Antibody mutations against a bacterial HPF/RaiA protein

The target was a bacterial HPF/RaiA family ribosome-associated protein: MKVQINTDNHVQHDESLTRHVESAVASALDRFGDQVTRVEVHVRDKNGGKTGGNDKHCMMEARLEGLPPMTASEDADSVASAVSGAARKLQRVLDHALGRLTH

The starting antibody Fv, numbered sequentially along its heavy (H:) and light (L:) chains, was: VH: QVQLVQSGAEVKKPGASVKVSCKASGYIFIQSVLHWVRQAPGQGLEWMGRINANIDHTKYAPRLQDRVTMTRDTSTSTVYMELSSLRSEDTAVYYCARLTNSLKTNDTYWGQGTTVTVSS VL: DVVMTQSPLSLPVTLGQPASISCKSSQSLSDDKWADELNWFQQRPGQSPRRLIYEVSKRASGVPDRFSGSGSGTDFTLKISRVEAEDVGVYYCMQKQHSPITFGQGTRLEIK

The two are predicted to dock like this:
């Protein structure tokens, strides 16, 4: 699967973010194997860089081999937590859609 | 280790059908998308289609879609390719293959090939 | 269908010399979000194909660094910096950007 990472102007897109996103996506979605082809990741700061709690937002879209794309999102106090949370939610969405892998 | 093991060589007459099997081992079968690719003698590679083994979803090359059927048996970790209304032009080596990219591996895996000969 | 056209179709090369194979697609393989899905495969005599290059220029695992890929859009190139005896075989480009997946006709590399 391929991963694309998009950030808004208020979130630094650096090597640390890239490694964290790729690790989170791999950990959450590896169980689906070839069925997930592409993951589009969007990270933004809901407050436009202003201070405030729960202001980081991550949305992920997975493209599948033979089903429509599926999405999940998470808000958190940090980019890392938002990314990890979105990946776990996406895993649950895909578990439901692809269903039988966990029996 | 990942293995794709195909059924043996077949000799058929024009108008018959052939069903080639591909048994997967060394990975979780229902996570895989398997492709079929054929190669006529002295010719290049032709993609025939693919199957998502989990959801039993197929996509076929338009040129073959009226004659090809791909199925799977999850209990034996096996996919099948059936080609009907055989012609001499269908004489080829038929390969099953796993052609995906992932974050952790970019290897492809190919079966050993199955020779199908169509002659009168 | 996207037609993949390779040149040359026959490539005799002196051992230790460079080789270059062109692959042209009838439609652009470019996407504004994703890398071009252009692959190169090698088929040695009597063997199943193996992938050398994926995403235009990335070497597959275990592929020597004398193999390199380049290009974009409709024009792609596989280069071998120094041909070795083990490089004899047929080379195919393949696109999976558009359905159906299609291959080039193949380029036969031989040591002359």
């Amino acid at each position: 699967m391929k991963v694309q990472i998009n950030t808004d102007n208020h979130v630094q897109h650096d090597e640390s973010l890239t490694r964290h996103v790729e690790s989170a996506v791999a950990s959450a979605l590896d169980r689906f194997g070839d069925q997930v082809t592409r993951v589009e990741v969007h990270v933004r700061d809901k407050n436009g860089g202003k201070t405030g709690g729960n202001d980081k937002h991550c949305m992920m879209e997975a493209r599948l081999e033979g089903l429509p794309p599926m999405t999940a999102s998470e808000d958190a106090d940090s980019v890392a937590s938002a990314v990890s949370g979105a990946a776990r939610k996406l895993q649950r969405v895909l578990d439901h859609a692809l269903g039988r892998l966990t029996h | 280790q990942v293995q794709l093991v195909q059924s043996g060589a077949e000799v058929k007459k024009p108008g018959a059908s052939v069903k080639v099997s591909c048994k997967a081992s060394g990975y979780i079968f229902i996570q895989s998308v398997l492709h079929w690719v054929r190669q006529a003698p002295g010719q290049g590679l032709e993609w025939m289609g693919r199957i998502n083994a989990n959801i039993d979803h197929t996509k076929y090359a338009p040129r073959l879609q009226d004659r090809v059927t791909m199925t799977r048996d999850t209990s034996t970790s096996t996919v099948y390719m059936e080609l009907s209304s055989l012609r001499s032009e269908d004489t080829a080596v038929y390969y099953c293959a796993r052609l995906t990219n992932s974050l952790k591996t970019n290897d492809t895996y190919w079966g050993q090939g199955t020779t199908v000969t169509v002659s009168s | 269908d996207v037609v993949m056209t390779q040149s040359p179709l026959s490539l005799p090369v002196t051992l230790g010399q460079p080789a270059s194979i062109s692959c042209k697609s009838s439609q652009s393989l470019s996407d504004d979000k994703w890398a071009d899905e252009l692959n190169w495969f090698q088929q040695r005599p009597g063997q199943s194909p193996r992938r050398l290059i994926y995403e235009v220029s990335k070497r597959a695992s275990g592929v020597p660094d004398r193999f390199s890929g380049s290009g974009s859009g409709t024009d792609f190139t596989l280069k071998i910096s120094r041909v070795e005896a083990e490089d004899v075989g047929v080379y195919y480009c393949m696109q999976k950007q558009h359905s159906p997946i299609t291959f080039g006709q193949g380029t036969r590399l031989e040591i002359k």

All structures and effects on binding were predicted by computer, and none was measured.

1. H:N54S/H:K104D ranked far lower than the starting design, which remained the template. H:Asn54 in CDR-H2 had hydrogen-bonded to target Gln35 and the backbone of target Leu98, while H:Lys104 in CDR-H3 had rested against target Asp30. The mutant could not be placed reliably on the target. Serine may have been too short to keep those bonds, and aspartate may have been repelled by Asp30.

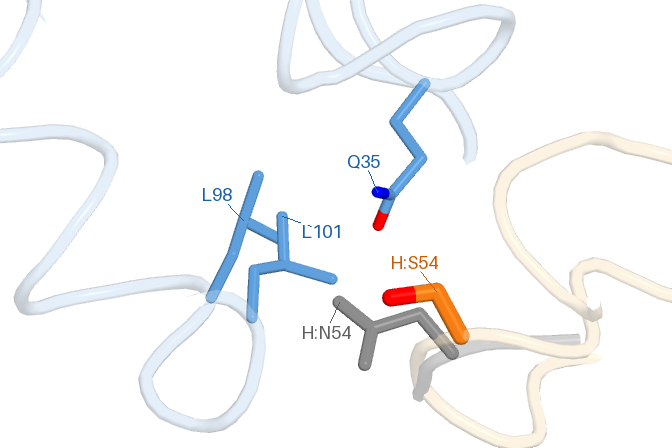
H:N54S overlaid on the template's pose, with the old side chain gray, the new one orange, and target Gln35, Leu98 and Leu101 blue. In every panel, a dashed line is a polar contact in that particular model; some don't hold up in repeat predictions, and the text doesn't count them.

2. H:N54W/H:I55Q/H:R98Y was predicted to be very harmful. Besides replacing the hydrogen-bonding H:Asn54 with a bulky ring, it removed H:Ile55, which had lain against target Gly66 and Leu67, and H:Arg98, which had formed a salt bridge from CDR-H3 to target Asp34. No dependable complex emerged, and any of these changes could have been responsible.

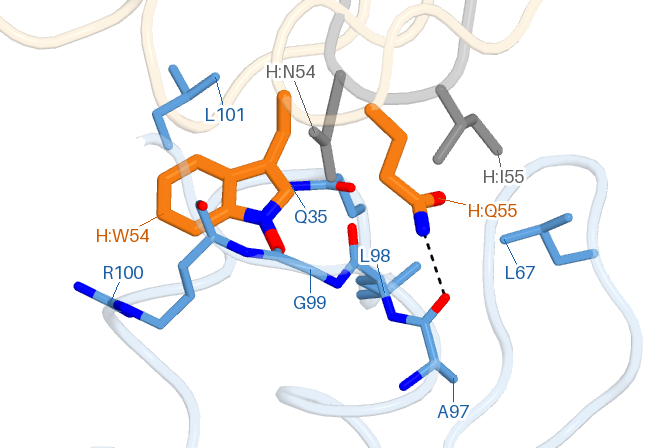
H:N54W and H:I55Q beside target Gln35, Leu67 and the stretch from Ala97 to Leu101.

3. H:S32T/H:S102P was predicted to be neutral and was not kept. In CDR-H1, H:Thr32 only grazed target Asp34, as serine had. In CDR-H3, proline gave up a faint contact with target Met1, and elsewhere L:Trp34 picked up target Val39. Neither serine had done much at the interface, which fits the unchanged rank.

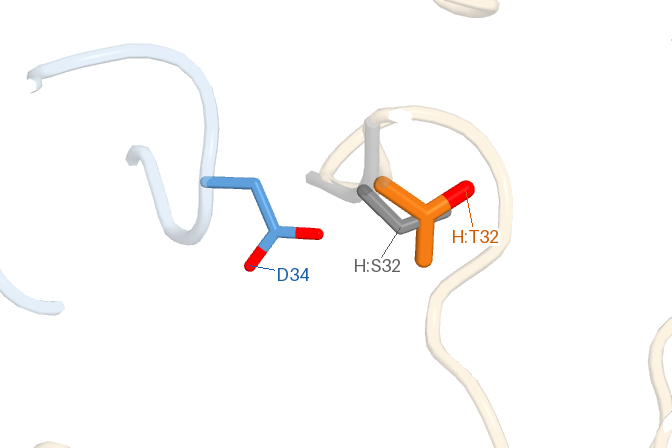
H:S32T next to target Asp34.

4. H:S32H/H:H57D/L:S30L scored above the template and replaced it. The larger H:His32 reached target Gly33 and Asp34 and hydrogen-bonded to the latter. H:Asp57 in CDR-H2 leaned on target Gly66 as histidine had, and L:Leu30 in CDR-L1, like the serine before it, made no lasting contact. H:Asn52 gained a hydrogen bond to target Gln35, although H:Arg98 lost its salt bridge and H:Gln31 left target Phe32. The new hydrogen bonds may have outweighed those losses, but no mutation was tested alone.

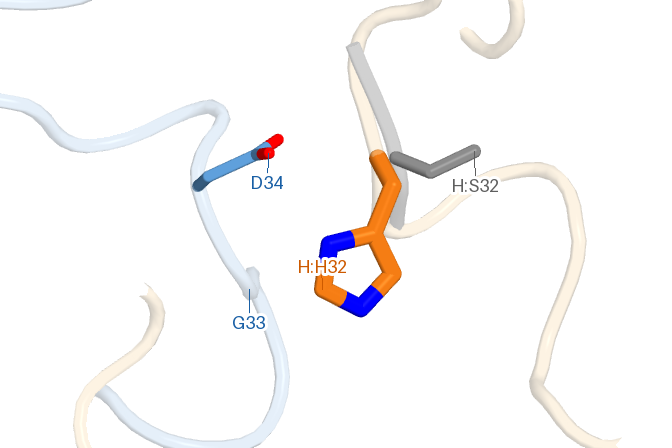
H:S32H with target Gly33 and Asp34.

5. H:D56G/L:D36A was predicted to be beneficial, and both mutations were carried forward. H:Asp56 in CDR-H2 had made no stable contact, and L:Asp36 in CDR-L1 had only brushed target Lys2. Neither replacement engaged the target, and L:Lys33 stopped packing against target Gln4, so the contacts do not explain the gain. Reduced negative charge or altered loop flexibility might have contributed.

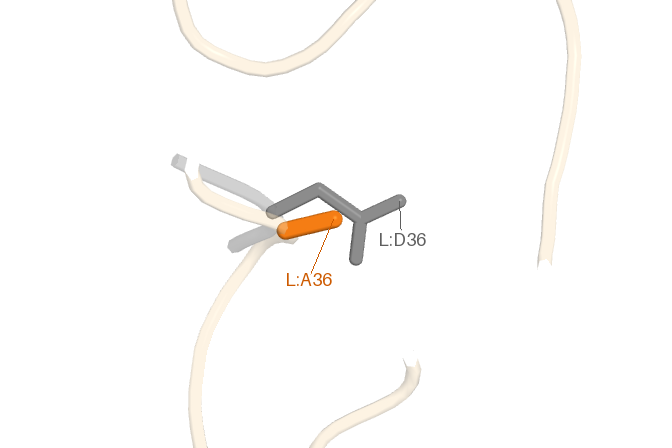
L:D36A, with no target residue near enough to show.

6. H:H32K/H:R50H/H:R98N scored far below the template. H:Lys32 formed a salt bridge with target Asp34, and H:Asn98 hydrogen-bonded to the same residue, which arginine had only grazed in this template. However, the shorter H:His50 in CDR-H2 lost arginine's salt bridge to target Glu65, the antibody shifted, and H:Val33 lost its backbone hydrogen bond and packing with Asp34. The new polar contacts apparently could not make up for the old arrangement.

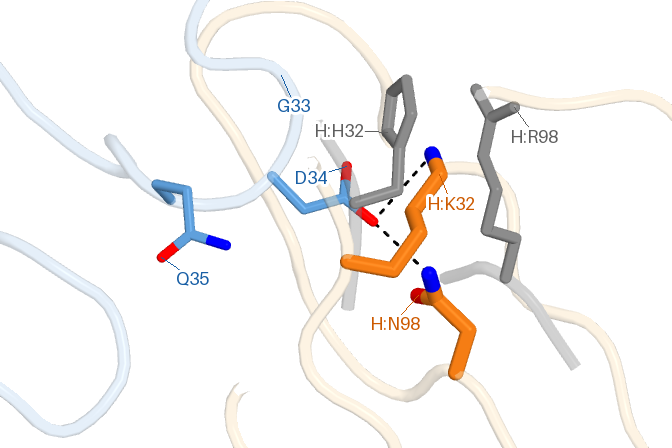
H:H32K and H:R98N near target Gly33, Asp34 and Gln35.

7. H:R50G/H:D57K/L:E55R was predicted to be strongly deleterious. H:Arg50 had paired with target Glu65, L:Glu55 in CDR-L2 had paired with target Lys2, and H:Asp57 had touched target Gly66. The mutant had no trustworthy binding geometry. Lost charge complementarity is a plausible cause, since glycine offers Glu65 no partner and arginine would bring a positive charge toward Lys2.

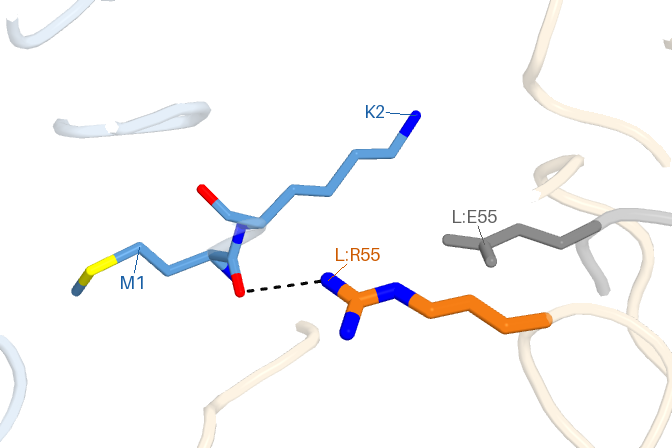
L:E55R beside target Met1 and Lys2.

8. H:N52D/H:L103W/H:K104R ranked much lower than the template. H:Asn52 in CDR-H2 had hydrogen-bonded to target Gln35 and the backbone of Glu65. In CDR-H3, H:Leu103 had nestled among target Met1, Val3 and Ala26, and H:Lys104 had formed a salt bridge with target Asp30. With no reliable structure for the mutant, the cause is uncertain. Tryptophan may have overfilled the hydrophobic patch, or aspartate may have been unwelcome near Glu65, whereas arginine at least preserved lysine's charge.

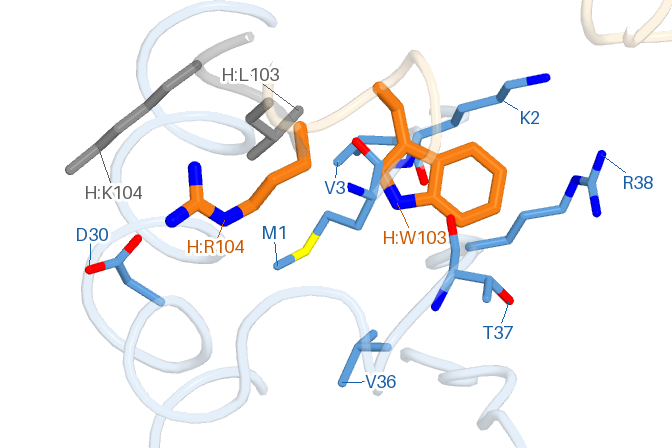
H:L103W and H:K104R overlaid on the template's pose, near target residues including Met1, Val3 and Asp30.

9. For H:Q31T/H:V33Y/H:T100H, the predicted effect was very harmful. In CDR-H1, H:Gln31 had hydrogen-bonded to the backbones of target Arg31 and Asp34, and H:Val33 had fitted against target Asp34 and Glu65. H:Thr100 in CDR-H3 had only skimmed Asp34. The mutant found no convincing placement, perhaps because threonine lacked glutamine's reach or tyrosine needed much more room than valine.

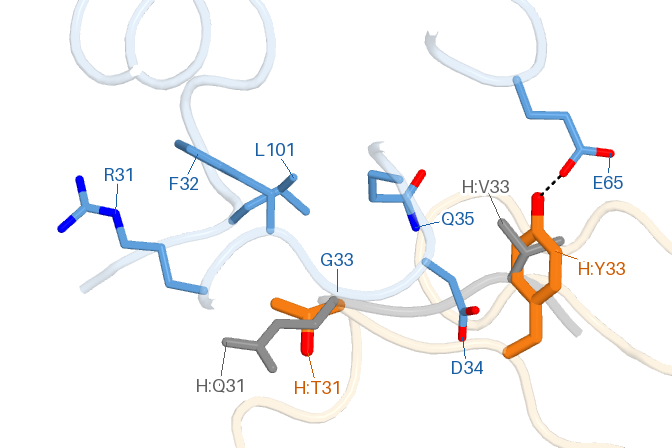
H:Q31T and H:V33Y with target Arg31 through Gln35, Glu65 and Leu101.

10. H:I30L/H:H32S/H:V33I ranked higher and became the template. H:Leu30 kept the backbone hydrogen bond to target Gln35 and added packing against target Leu101. The restored H:Ser32 traded histidine's contacts for a backbone bond to Gln35, while H:Ile33 retained valine's contacts with target Asp34 and Glu65. Nearby, H:Ile28 settled onto target Leu101 and Thr102 and H:Gln31 onto target Gly33, though H:Asn52 and H:Asn54 lost contacts with Gln35. Together, these modest changes seem to have seated CDR-H1 better.

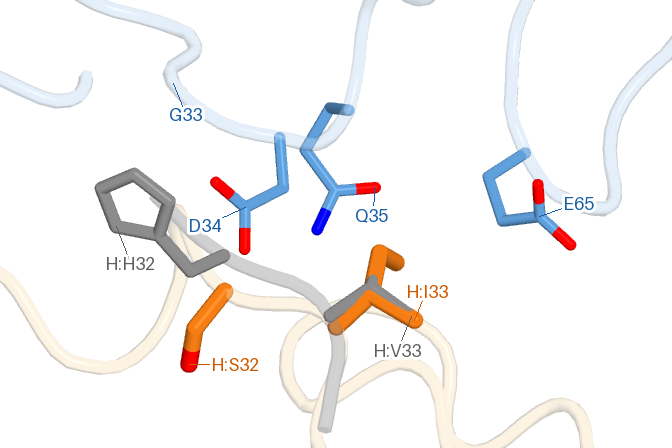
H:V33I and H:H32S near target Gly33, Asp34, Gln35 and Glu65.

11. H:I28T/H:N54M scored below the template. The smaller, more polar H:Thr28 lost isoleucine's hold on target Leu101 and Thr102, and H:Leu30 and H:Gln31 also came away from Leu101. H:Met54 lay against target Gln35, Leu98 and Thr102, but could not supply asparagine's hydrogen bond to the Leu98 backbone. Extra packing by CDR-H2, including H:Ile55 on Leu101, apparently did not repay these losses.

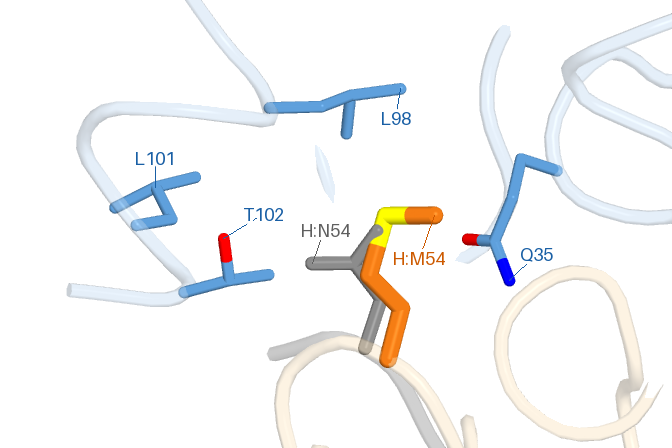
H:N54M among target Gln35, Leu98, Leu101 and Thr102.

12. H:N52S/H:T100I/L:A35P was predicted to be deleterious. H:Ser52 still hydrogen-bonded to target Gln35 but no longer reached the backbone of Glu65. H:Ile100 stayed as marginal as threonine had been. In CDR-L1, L:Ala35 had made a backbone hydrogen bond to target Lys2, which vanished with proline, a residue that restricts the backbone and lacks an amide hydrogen. The antibody also moved, taking H:Ile28 off target Leu101 and Thr102, so the lost bonds may have helped to orient it.

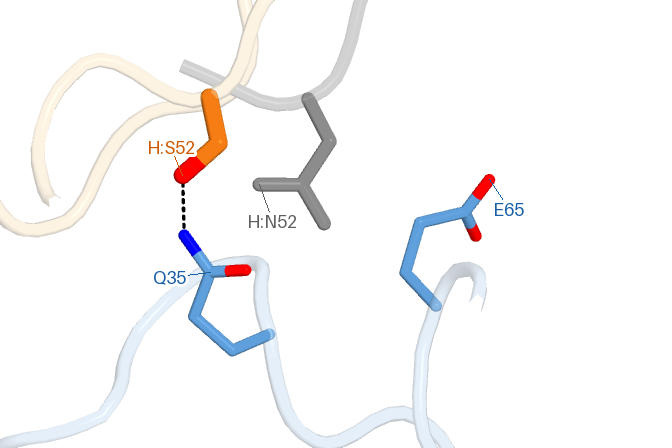
H:N52S with target Gln35 and Glu65.

13. H:I55N/H:R98Y/H:N101D ranked far lower than the template. H:Asn55 lost the packing against target Gly66 and Leu67, and H:Tyr98 lost the salt bridge to target Asp34. In CDR-H3, H:Asp101 exchanged a backbone hydrogen bond with target Met1 for a salt bridge with target Lys2. The complex rearranged, giving H:Leu103 new neighbours while H:Ile28 and H:Leu30 lost contacts. The new charge pair seems to have been poor compensation.

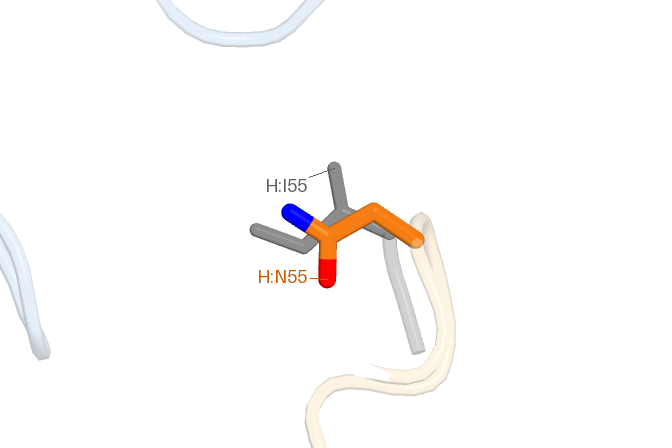
H:I55N, with the template overlaid on the mutant's pose and no target residue close enough to draw.

14. H:I28S/H:Q31R/H:R98M was predicted to be harmful. H:Arg31 preserved most of glutamine's contacts, except that with target Leu101. H:Ser28 no longer reached Leu101 or Thr102, and the uncharged H:Met98 let go of target Asp34. H:Ile33 and L:Ala35 also lost their backbone hydrogen bonds. Uncovering Leu101 may have mattered, as in mutant 11. The cost of the H:Arg98 salt bridge is less clear, because mutant 4 had improved while losing it.

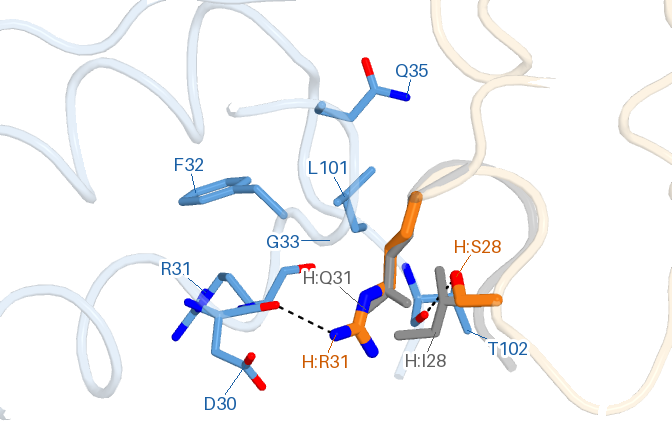
H:Q31R and H:I28S near target Asp30 through Gly33, Gln35, Leu101 and Thr102.

15. H:I55D/L:D31S scored far below the template. H:Asp55 abandoned isoleucine's contacts with target Gly66 and Leu67, and H:Ile28 and H:Gln31 slipped off target Leu101. Neither L:Asp31 in CDR-L1 nor its replacement made a lasting contact. Putting a charge where a hydrophobic side chain had packed, close to acidic target Glu65, is the likelier cause, although an indirect light-chain effect cannot be excluded.

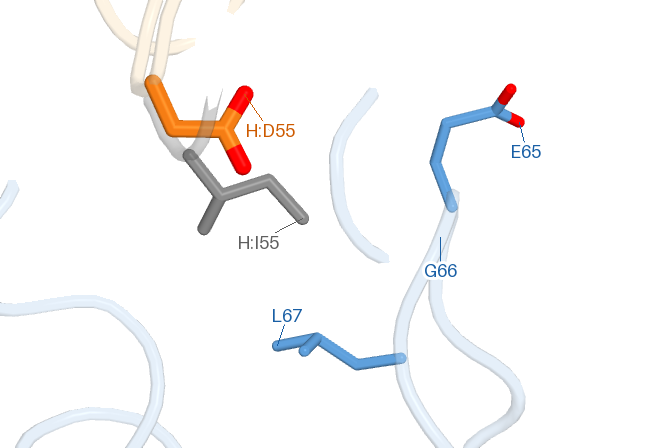
H:I55D beside target Glu65, Gly66 and Leu67.

16. H:N52R/H:R98K was predicted to be highly deleterious. Locally, little was lost: H:Arg52 kept asparagine's hydrogen bonds to target Gln35 and the Glu65 backbone, and H:Lys98 kept the salt bridge to target Asp34. Farther off, CDR-H3 gained bonds to target Lys2, but H:Ile28 left target Leu101 and Thr102, and H:Leu30 lost its bond to Gln35. Accommodating the long arginine may have displaced CDR-H1, though the contacts only partly explain so large a drop.

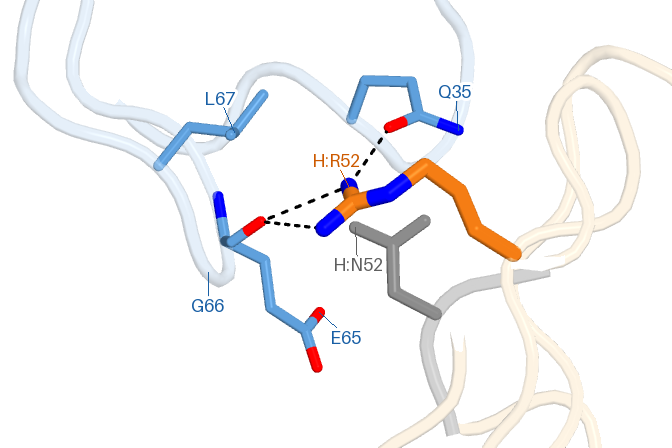
H:N52R with target Gln35, Glu65, Gly66 and Leu67.

The best design overall was mutant 10, which ranked far higher than the start and had a confidently predicted interface. It carried H:I30L/H:V33I/H:D56G/H:H57D/L:S30L/L:D36A, giving this sequence: VH: QVQLVQSGAEVKKPGASVKVSCKASGYIFLQSILHWVRQAPGQGLEWMGRINANIGDTKYAPRLQDRVTMTRDTSTSTVYMELSSLRSEDTAVYYCARLTNSLKTNDTYWGQGTTVTVSS VL: DVVMTQSPLSLPVTLGQPASISCKSSQSLLDDKWAAELNWFQQRPGQSPRRLIYEVSKRASGVPDRFSGSGSGTDFTLKISRVEAEDVGVYYCMQKQHSPITFGQGTRLEIK

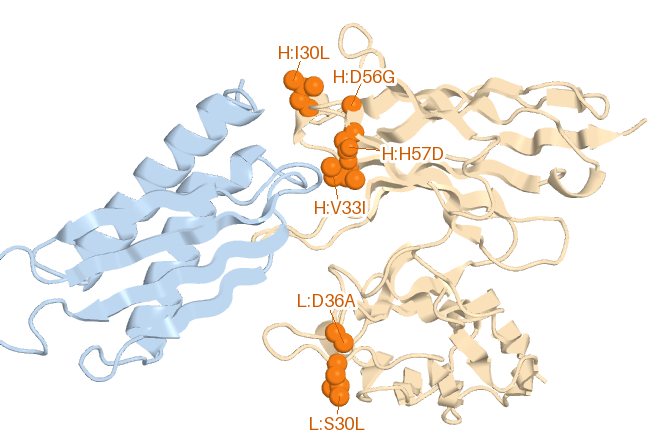
The final complex, with the target pale blue, the antibody pale orange and side chains that differ from the start as orange spheres.

The predictions favored a binder whose CDR-H1 followed the target from Arg31 to Gln35, using backbone hydrogen bonds from H:Leu30 through H:Ile33 and the long polar side chain of H:Gln31. Medium-sized aliphatic residues supplied much of the packing: H:Ile28 and H:Leu30 on target Leu101, H:Ile33 against target Asp34 and Glu65, H:Ile55 on target Gly66 and Leu67, and H:Leu103 on target Met1, Val3 and Ala26. The compact amides H:Asn52 and H:Asn54 suited the target backbone at Glu65 and Leu98.

They also favored complementary charges, with H:Arg50 and H:Lys59 facing target Glu65, H:Arg98 facing target Asp34, and H:Lys104 facing target Asp30. On the light chain, L:Lys33 paired with target Glu40, L:Glu37 paired with target Lys2 and Arg38, and L:Glu55 lay against Lys2. The aromatic L:Trp34 covered the target strands there, though it was never varied.

The changes to avoid, by these predictions, were polar replacements for H:Ile28 or H:Ile55, much bulkier residues in place of H:Ile33, H:Asn52 or H:Leu103, loss of H:Arg50, and charge reversals facing target Asp30 or Lys2. Because every mutant combined several mutations, these preferences remain inferences. A recurring pattern was that new contacts elsewhere did not rescue mutants in which CDR-H1 had loosened from the target.